Researcher: This site on a rosid acylphosphatase mixes aromatic rings and prolines with amides and charged side chains. How does a nanobody cover the nonpolar parts while giving the polar groups partners to replace water?

The target sequence: MATPQASGDSSQPSQAKTVRVVIKGRVQGVFYRNWTIENATQLGLKGWVRNRRDGSVEALFSGSPDSVQEMEQRCRRGPPAAMVTGLQVFPSNEDPGTGFERKPTV

The starting nanobody: EVQLVESGGGLVQPGGSLTLSCAASGFTFRSYLMAWYRQAPGKKRELVAYIFASGSANYMKSVKGRFTISRDNAKNSVYLQMNSLRAEDTAVYYCAAQDLSDGTRYWGQGTLVTVSS

Predicted structure:
């Protein structure tokens, strides 16, 4: 019986880094989600963004470590009307999907 | 030297229309989010609308459906088409540019819009 499985053991994955961020401050009602989608798309990131009912914005960013780091720095500034008072970053293994999407409020 | 020069303000009747223009120079226009703000007498300056180089636009709720922001990346210009104008739209309107990477923001000098009979 021929072995069906490739022996390629340790092909480094594309070095994707995935993080979940929670962004606090005056960040809802200021077009943060639209701003996030445009910036993430520009940086080639996958994931999603959504509002949370506690007033924060939550996002998942997945891509090259450099692009993820840049997106985190942009999120600390936010769109023109936002006032970001905190940004928490959590490592994540969540499947980011195939694009960058808006998710419903939770 | 960065310059943002607004034009097109004036006196207009309620229900009327007006187009504001902003000519930009001194920076890489495509790298900037462009915005219109306004400041009514005795009030704080507030965001009206903004637009990415992609053409994606966002509007304050009070103007959505009445105002349209647009940009011409080849002419380094941003516009605000204002329709169905109301007295509460009276303000000095400011063009602004914001660098997406470092957050640097520039302002124009403003153009006055007065909505009055």
């Amino acid at each position: 019986m021929a072995t069906p499985q490739a022996s390629g053991d340790s092909s480094q994955p594309s070095q994707a880094k995935t993080v979940r961020v929670v962004i606090k401050g005056r960040v809802q009602g200021v077009f943060y989600r639209n701003w996030t989608i445009e910036n993430a798309t520009q940086l080639g990131l996958k994931g999603w963004v959504r509002n949370r009912r506690d007033g924060s914005v939550e996002a998942l960013f997945s891509g090259s470590p450099d692009s993820v780091q840049e997106m985190e720095q942009r999120c600390r500034r936010g769109p023109p009307a936002a006032m970001v008072t905190g940004l928490q970053v959590f490592p994540s293994n969540e499947d980011p999907g195939t694009g960058f999407e808006r998710k419903p409020t939770v | 030297e960065v310059q943002l020069v607004e034009s097109g303000g004036g006196l207009v009747q309620p229900g009327g229309s007006l187009t504001l223009s902003c000519a930009a120079s001194g920076f890489t226009f495509r790298s900037y989010l462009m915005a219109w703000y306004r400041q009514a007498p005795g009030k704080k300056r507030e965001l009206v609308a903004y637009i990415f180089a992609s053409g994606s636009a966002n509007y304050m709720k009070s103007v959505k459906g009445r105002f349209t922001i647009s940009r011409d990346n080849a002419k380094n210009s941003v516009y605000l088409q204002m329709n169905s104008l109301r007295a509460e739209d009276t303000a000095v309107y400011y063009c602004a540019a914001q660098d997406l990477s470092d957050g640097t923001r520039y302002w124009g000098q403003g153009t006055l819009v007065t909505v009055s009979s």

Modeller: These binders have not been made or assayed, so every structure and outcome is a prediction. Numbering is sequential along each chain, not by an antibody scheme. Each mutant is compared with the parent sequence, meaning the best design so far.

Researcher: What does Asn58→Asp do in the binder's CDR2 loop?

Modeller: It ranks lower. Asn58 lies against target Phe31 and hydrogen-bonds to target Asn34, whereas the mutant has no reliable placement. Aspartate has a similar shape but is charged and cannot donate a hydrogen bond, so the neutral amide probably suits this spot.

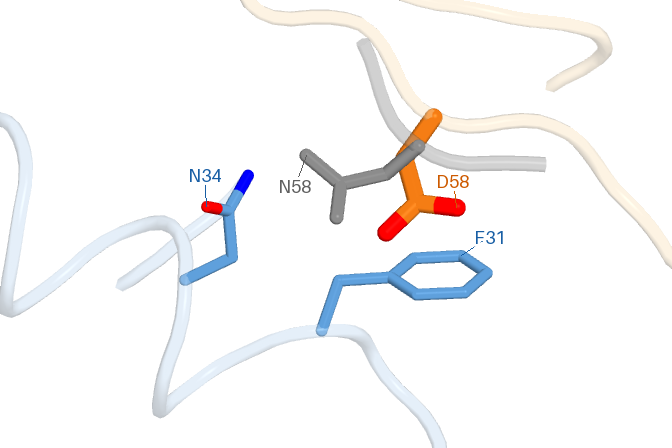
Asn58→Asp, with the old side chain in gray, the new one in orange, and target Phe31 and Asn34 in blue. Each close-up shows one of several predicted models, with close polar atoms joined by dashes; the description keeps to bonds found in a majority of the models.

Researcher: And Ser56→Asn/Leu100→Tyr, in CDR2 and CDR3?

Modeller: The ranking is essentially unchanged, so the parent sequence stays. Ser56 hydrogen-bonds to target Glu38, which Asn56 only grazes. Tyr100, like leucine, skims the target helices. Binder Ser101 gains a hydrogen bond to target Glu70, perhaps offsetting the loss.

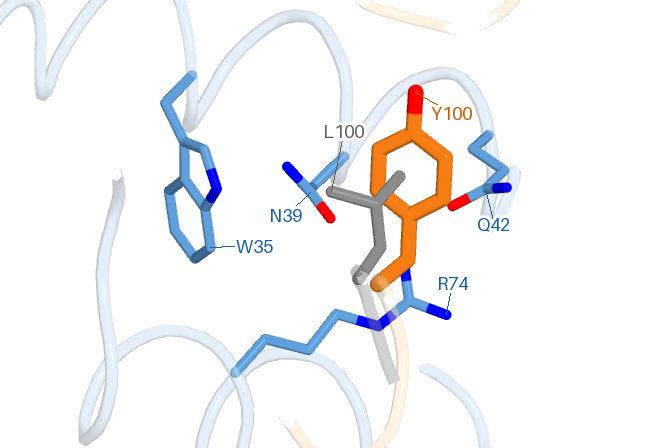
Leu100→Tyr beside target Trp35, Asn39, Gln42 and Arg74.

Researcher: How about Tyr50→Asn/Asn58→Arg, both in CDR2?

Modeller: That is computed to be unfavorable. Tyr50 covers target Phe31 and Pro80 and hydrogen-bonds to the Phe31 backbone. The mutant, whose position is uncertain, gives up both that ring and the Asn58 amide, and either loss could matter.

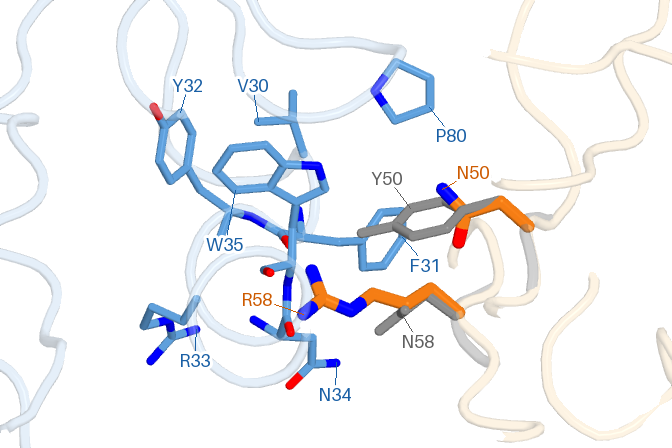
Tyr50→Asn/Asn58→Arg overlaid on the parent's pose, near target Phe31, Asn34 and Pro80.

Researcher: What happens with Tyr50→Phe/Leu100→Tyr/Arg105→Glu?

Modeller: This mutant ranks lower, with no dependable pose. In the parent sequence, CDR3's Arg105 hydrogen-bonds to the backbone of target Pro80. Glutamate cannot donate that bond, and phenylalanine lacks the Tyr50 hydroxyl, but the effects cannot be separated.

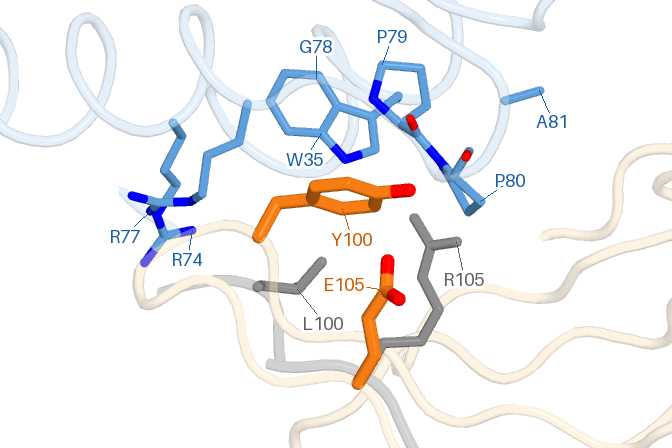
Leu100→Tyr/Arg105→Glu overlaid on the parent's pose, near target Trp35, Arg74, Arg77 and Pro80.

Researcher: And Tyr50→Val/Gly103→Asp?

Modeller: The pair is computed to be unfavorable, and its geometry is unresolved. Valine may be too short to span target Phe31 and Pro80. CDR3's Gly103 only brushes target Arg77, though replacing glycine could also restrict the loop.

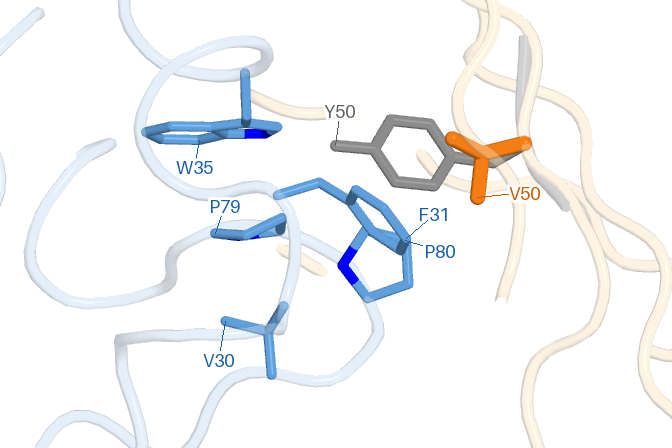
Tyr50→Val overlaid on the parent's pose, near target Phe31, Trp35 and Pro80.

Researcher: What of Leu33→Pro/Tyr50→Trp/Asp102→Leu, one change in each CDR?

Modeller: It ranks lower and cannot be placed reliably. Leu33 normally rests on target Pro80, as Tyr50 does, while Asp102 lightly touches target Arg77. Proline might distort CDR1, or tryptophan might crowd the patch.

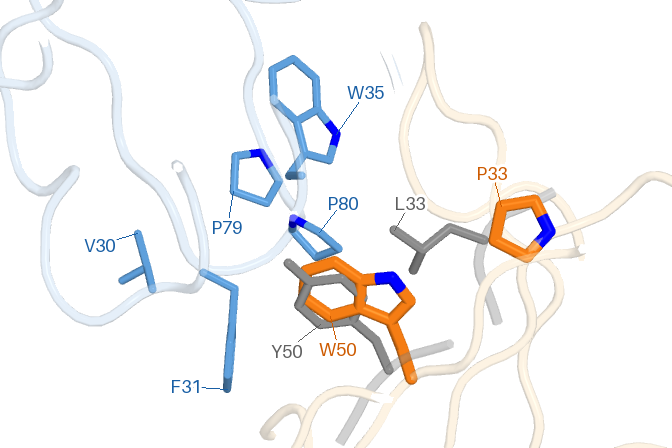
Leu33→Pro/Tyr50→Trp beside target Phe31, Pro79 and Pro80.

Researcher: How does Phe52→Tyr fare on its own?

Modeller: Lower than the parent sequence. Phe52, in CDR2, sits against target Trp35 and Glu38. The mutant's contacts are uncertain, but only a hydroxyl is added, which suggests that it lacks room or a suitable partner.

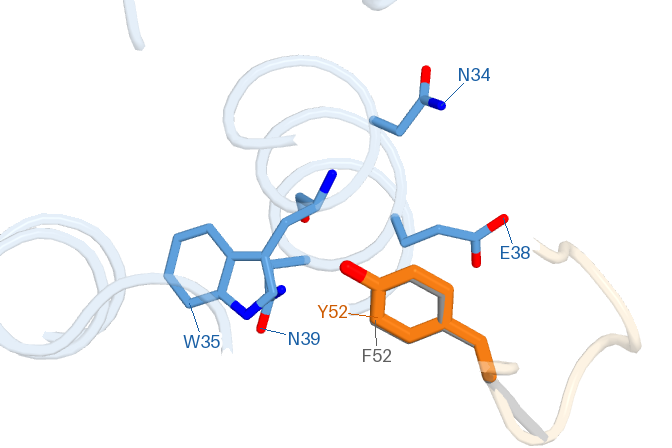
Phe52→Tyr overlaid on the parent's pose, near target Asn34, Trp35, Glu38 and Asn39.

Researcher: And the combination Phe52→Tyr/Arg105→Gln?

Modeller: It also ranks lower, without a settled pose. Glutamine may not reach the target Pro80 backbone as arginine does, but Tyr52 is unfavorable alone, so this says little about position 105.

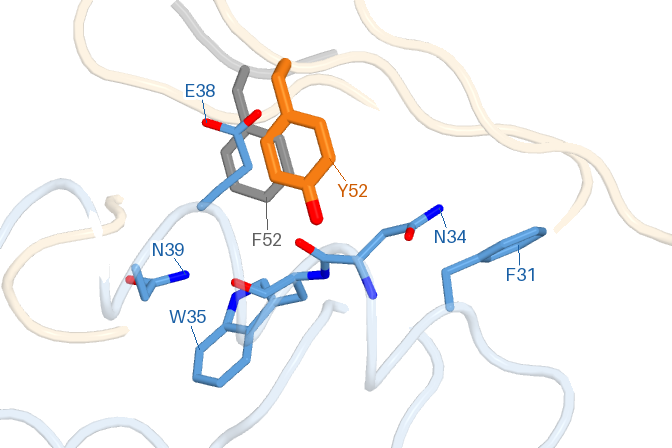
Phe52→Tyr beside target Phe31, Trp35 and Glu38.

Researcher: What about Leu33→Ile/Tyr50→Ile?

Modeller: The computed effect is unfavorable. The original residues cover target Pro80 and Phe31, and no clear arrangement emerges for the isoleucines. Both are nonpolar but branch close to the backbone, so shape probably matters as well as hydrophobicity.

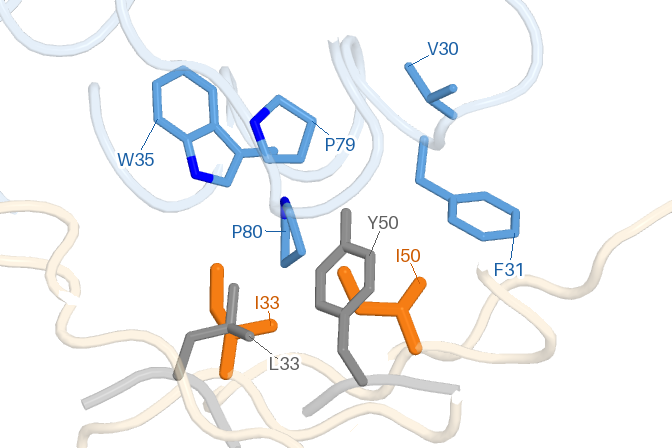
Leu33→Ile/Tyr50→Ile beside target Phe31, Trp35 and Pro80.

Researcher: What does Asp99→Asn/Leu100→Ile do in CDR3?

Modeller: It ranks higher and becomes the parent sequence. Where leucine made only glancing contact, Ile100 has a backbone hydrogen bond with target Arg74. Binder Ser101 also bonds to Arg74, although Ser56 loses its bond to target Glu38. Position 99 has no persistent target contact in either form. The pair may reposition the loop.

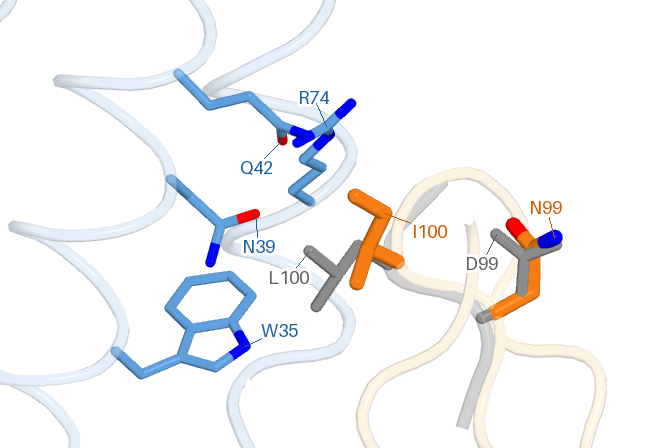
Asp99→Asn/Leu100→Ile with target Trp35, Asn39, Gln42 and Arg74.

Researcher: From there, what about Tyr50→Phe/Ser56→Arg/Ile100→Asn?

Modeller: This ranks far higher, and all three changes carry forward. Ser56 had only grazed target Glu38, but Arg56 forms a salt bridge with it and hydrogen-bonds to target Asn34, despite the like charge of target Arg102 nearby. Asn100 lies against target Trp35 and Arg74, and the backbone bond shifts to target Arg77. Phe50 covers target Phe31 and Pro80 as did Tyr50, which no longer had its hydrogen bond. Binder Phe52 also meets Asn34. Charge pairing plausibly contributes, but no change is isolated.

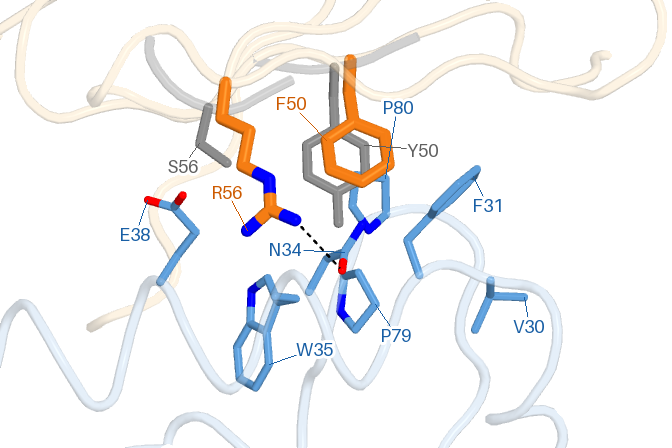
Tyr50→Phe/Ser56→Arg beside target Phe31, Asn34, Glu38 and Pro80.

Researcher: And Phe50→Tyr/Asn100→Leu/Arg105→Leu?

Modeller: That is computed to be strongly unfavorable, with no trustworthy placement. It returns a hydroxyl to the ring on target Phe31 and Pro80, removes the amide beside target Trp35, and replaces an arginine that now just brushes Pro80. Any of these could contribute.

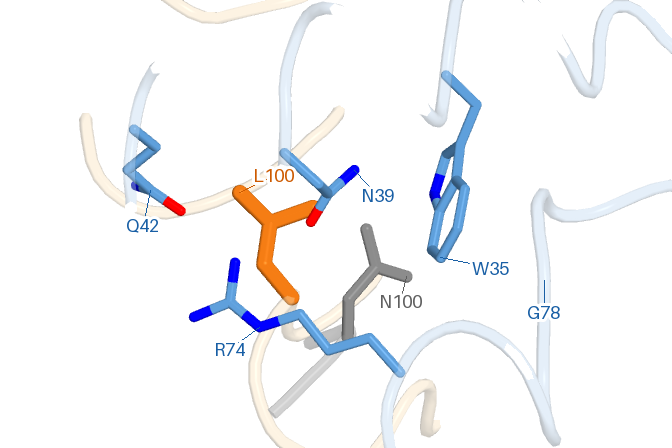
Asn100→Leu beside target Trp35, Asn39 and Arg74.

Researcher: What does Asn100→Gln do alone?

Modeller: It ranks higher and joins the parent sequence. Gln100 keeps the packing against target Arg74 and the backbone bond with target Arg77, and it hydrogen-bonds to target Trp35, where asparagine only rested. The extra methylene probably brings the amide within reach.

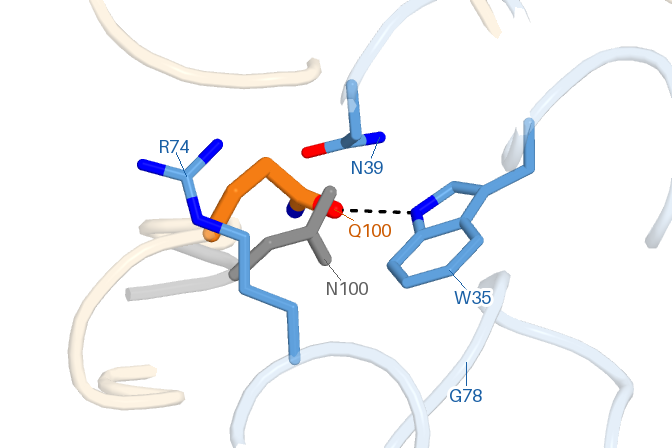
Asn100→Gln beside target Trp35, Asn39, Arg74 and Gly78.

Researcher: How does Phe52→Trp/Arg56→His compare?

Modeller: It ranks far lower, and its pose is uncertain. Histidine is shorter than arginine and mostly neutral, so the salt bridge to target Glu38 is probably lost. Tryptophan may also be too bulky for Phe52's place against target Trp35 and Glu38.

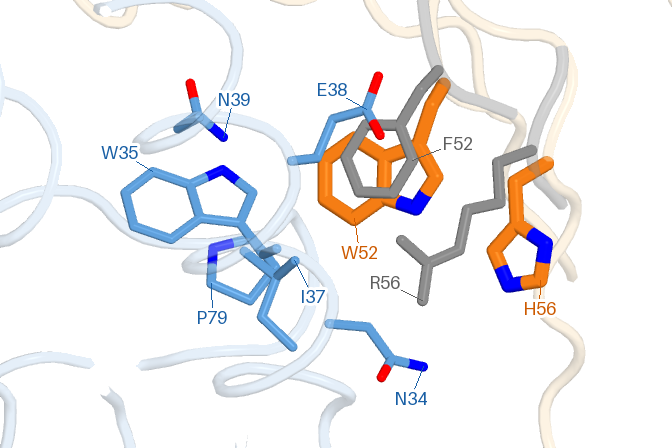
Phe52→Trp/Arg56→His beside target Asn34, Trp35, Ile37 and Glu38.

Researcher: And Leu33→Phe in CDR1?

Modeller: The change is computed to be strongly unfavorable. Phenylalanine still meets target Pro80, but binder Gln100 loses its hydrogen bond to target Trp35 and its packing against target Arg74. The larger ring seems to keep its own contact at CDR3's expense.

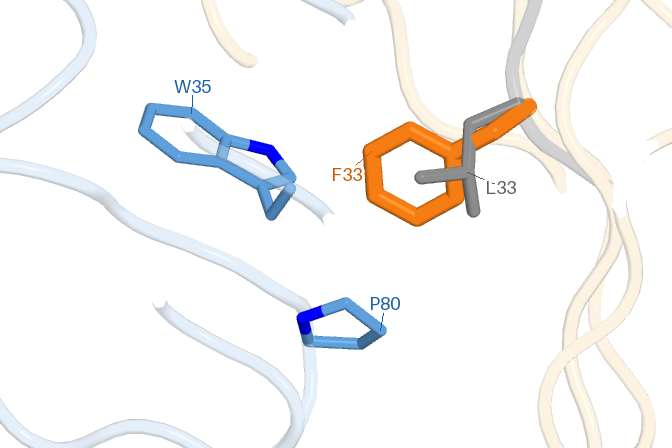
Leu33→Phe beside target Trp35 and Pro80.

Researcher: What about Tyr32→Phe/Phe50→Tyr on the binder?

Modeller: It ranks far lower, and the contacts do not explain why. Position 32, in CDR1, has no stable target contact either way, and both rings at 50 cover target Phe31 and Pro80. Burying a hydroxyl could be costly, but so could an indirect effect on CDR1.

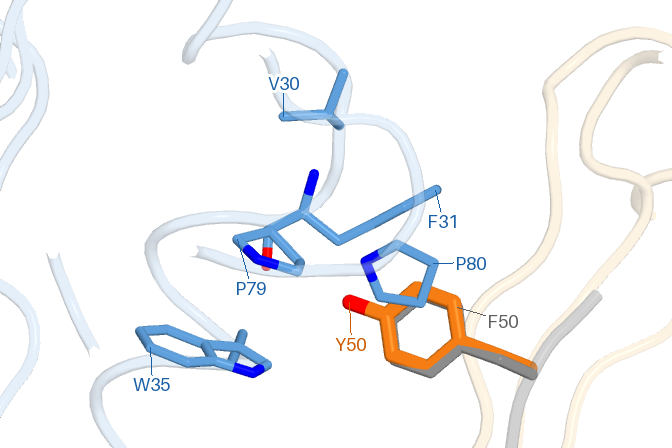
Phe50→Tyr beside target Val30, Phe31 and Pro80.

Researcher: What comes of Phe52→Lys/Asp102→Glu?

Modeller: A much lower rank, with no convincing pose. Lysine could in principle pair with target Glu38, but it sacrifices the ring against target Trp35. That seems a likelier cost than lengthening Asp102, which hardly reaches target Arg77, though the changes are not separated.

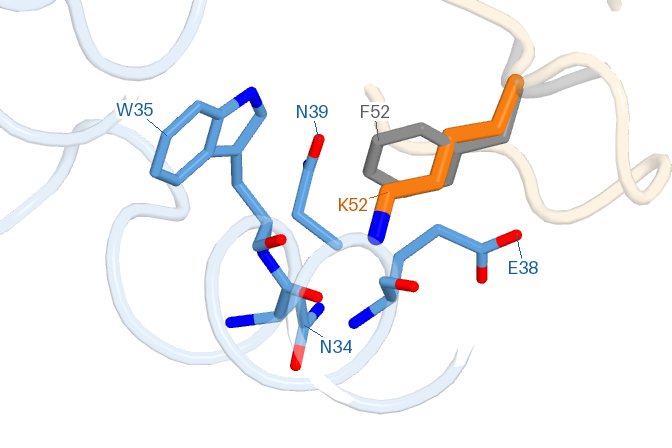
Phe52→Lys overlaid on the parent's pose, near target Trp35 and Glu38.

Researcher: And Asp102→Ser/Arg105→Leu?

Modeller: This mutant ranks lower. Ser102 turns a faint contact with target Arg77 into a backbone hydrogen bond, while Leu105 loses arginine's light touch on target Pro80. Binder Arg56 gains packing against target Asn34 but comes near target Arg102. That repulsion, or losing an acid near Arg77, may outweigh the gains.

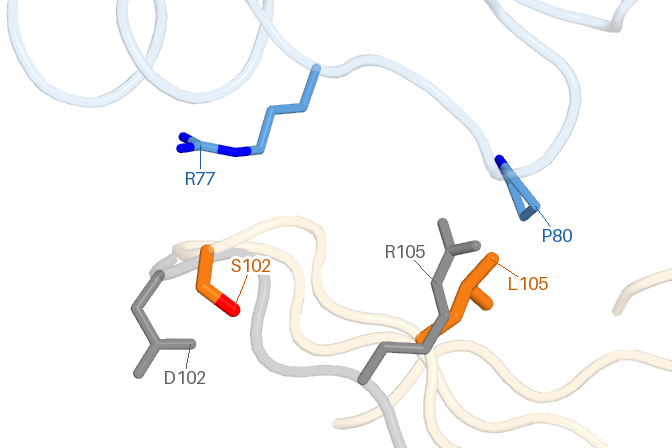
Asp102→Ser/Arg105→Leu with target Arg77 and Pro80.

Researcher: How about Leu33→His/Asn58→Phe/Asp102→Pro?

Modeller: Together they are computed to be strongly unfavorable, and the arrangement is unresolved. A polar ring replaces the leucine on target Pro80, phenylalanine cannot keep Asn58's hydrogen bond to target Asn34, and proline constrains CDR3. Their individual costs are unknown.

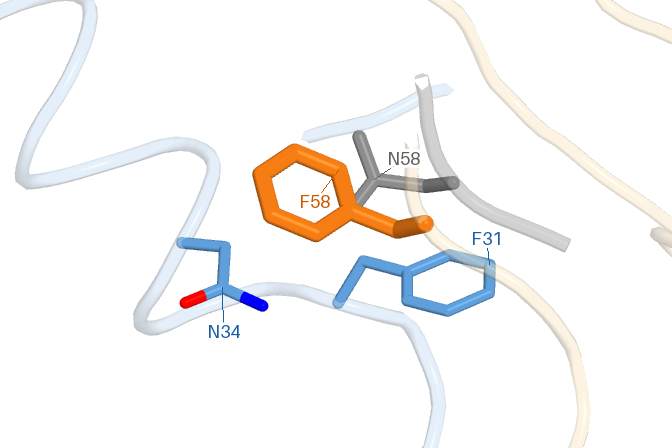
Asn58→Phe beside target Phe31 and Asn34.

Researcher: Which design is best overall?

Modeller: The one carrying Tyr50→Phe/Ser56→Arg/Asp99→Asn/Leu100→Gln relative to the start. It ranks far higher than the starting nanobody, and its interface is predicted with confidence.

Its sequence: EVQLVESGGGLVQPGGSLTLSCAASGFTFRSYLMAWYRQAPGKKRELVAFIFASGRANYMKSVKGRFTISRDNAKNSVYLQMNSLRAEDTAVYYCAAQNQSDGTRYWGQGTLVTVSS

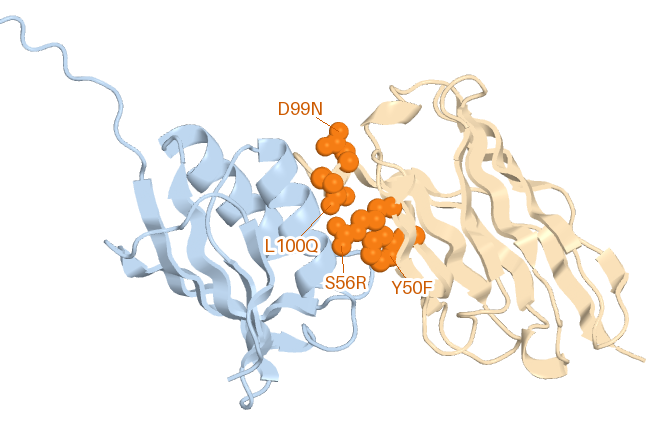
The whole complex, with the target in pale blue, the binder in pale orange, and side chains that differ from the start as orange spheres.

Researcher: What does this target want from a binder?

Modeller: The predictions favor closely fitted nonpolar cover for the target's loops. Binder Phe50 spans target Phe31 and Pro80, and binder Leu33 rests on Pro80. From the framework, Leu47 meets target Pro80 and Ala81, and Met60 meets target Phe31.

Along the target's helices, they favor a plain phenyl ring and polar groups with suitable reach. Binder Phe52 lies against target Trp35 and Glu38, with Arg56 pairing with that acid and Ser54 hydrogen-bonding to it. Neutral amides suit binder positions 58 and 100: asparagine for target Asn34, and the longer glutamine for target Trp35. Binder Gln100 and Ser101 also engage target Arg74 and Arg77, partly through backbone bonds.

Single changes argue against aspartate at binder position 58, tyrosine at 52 and phenylalanine at 33. With less certainty, the combined changes argue against giving up Phe50 or Arg56, or replacing binder Asp102 and Arg105 together.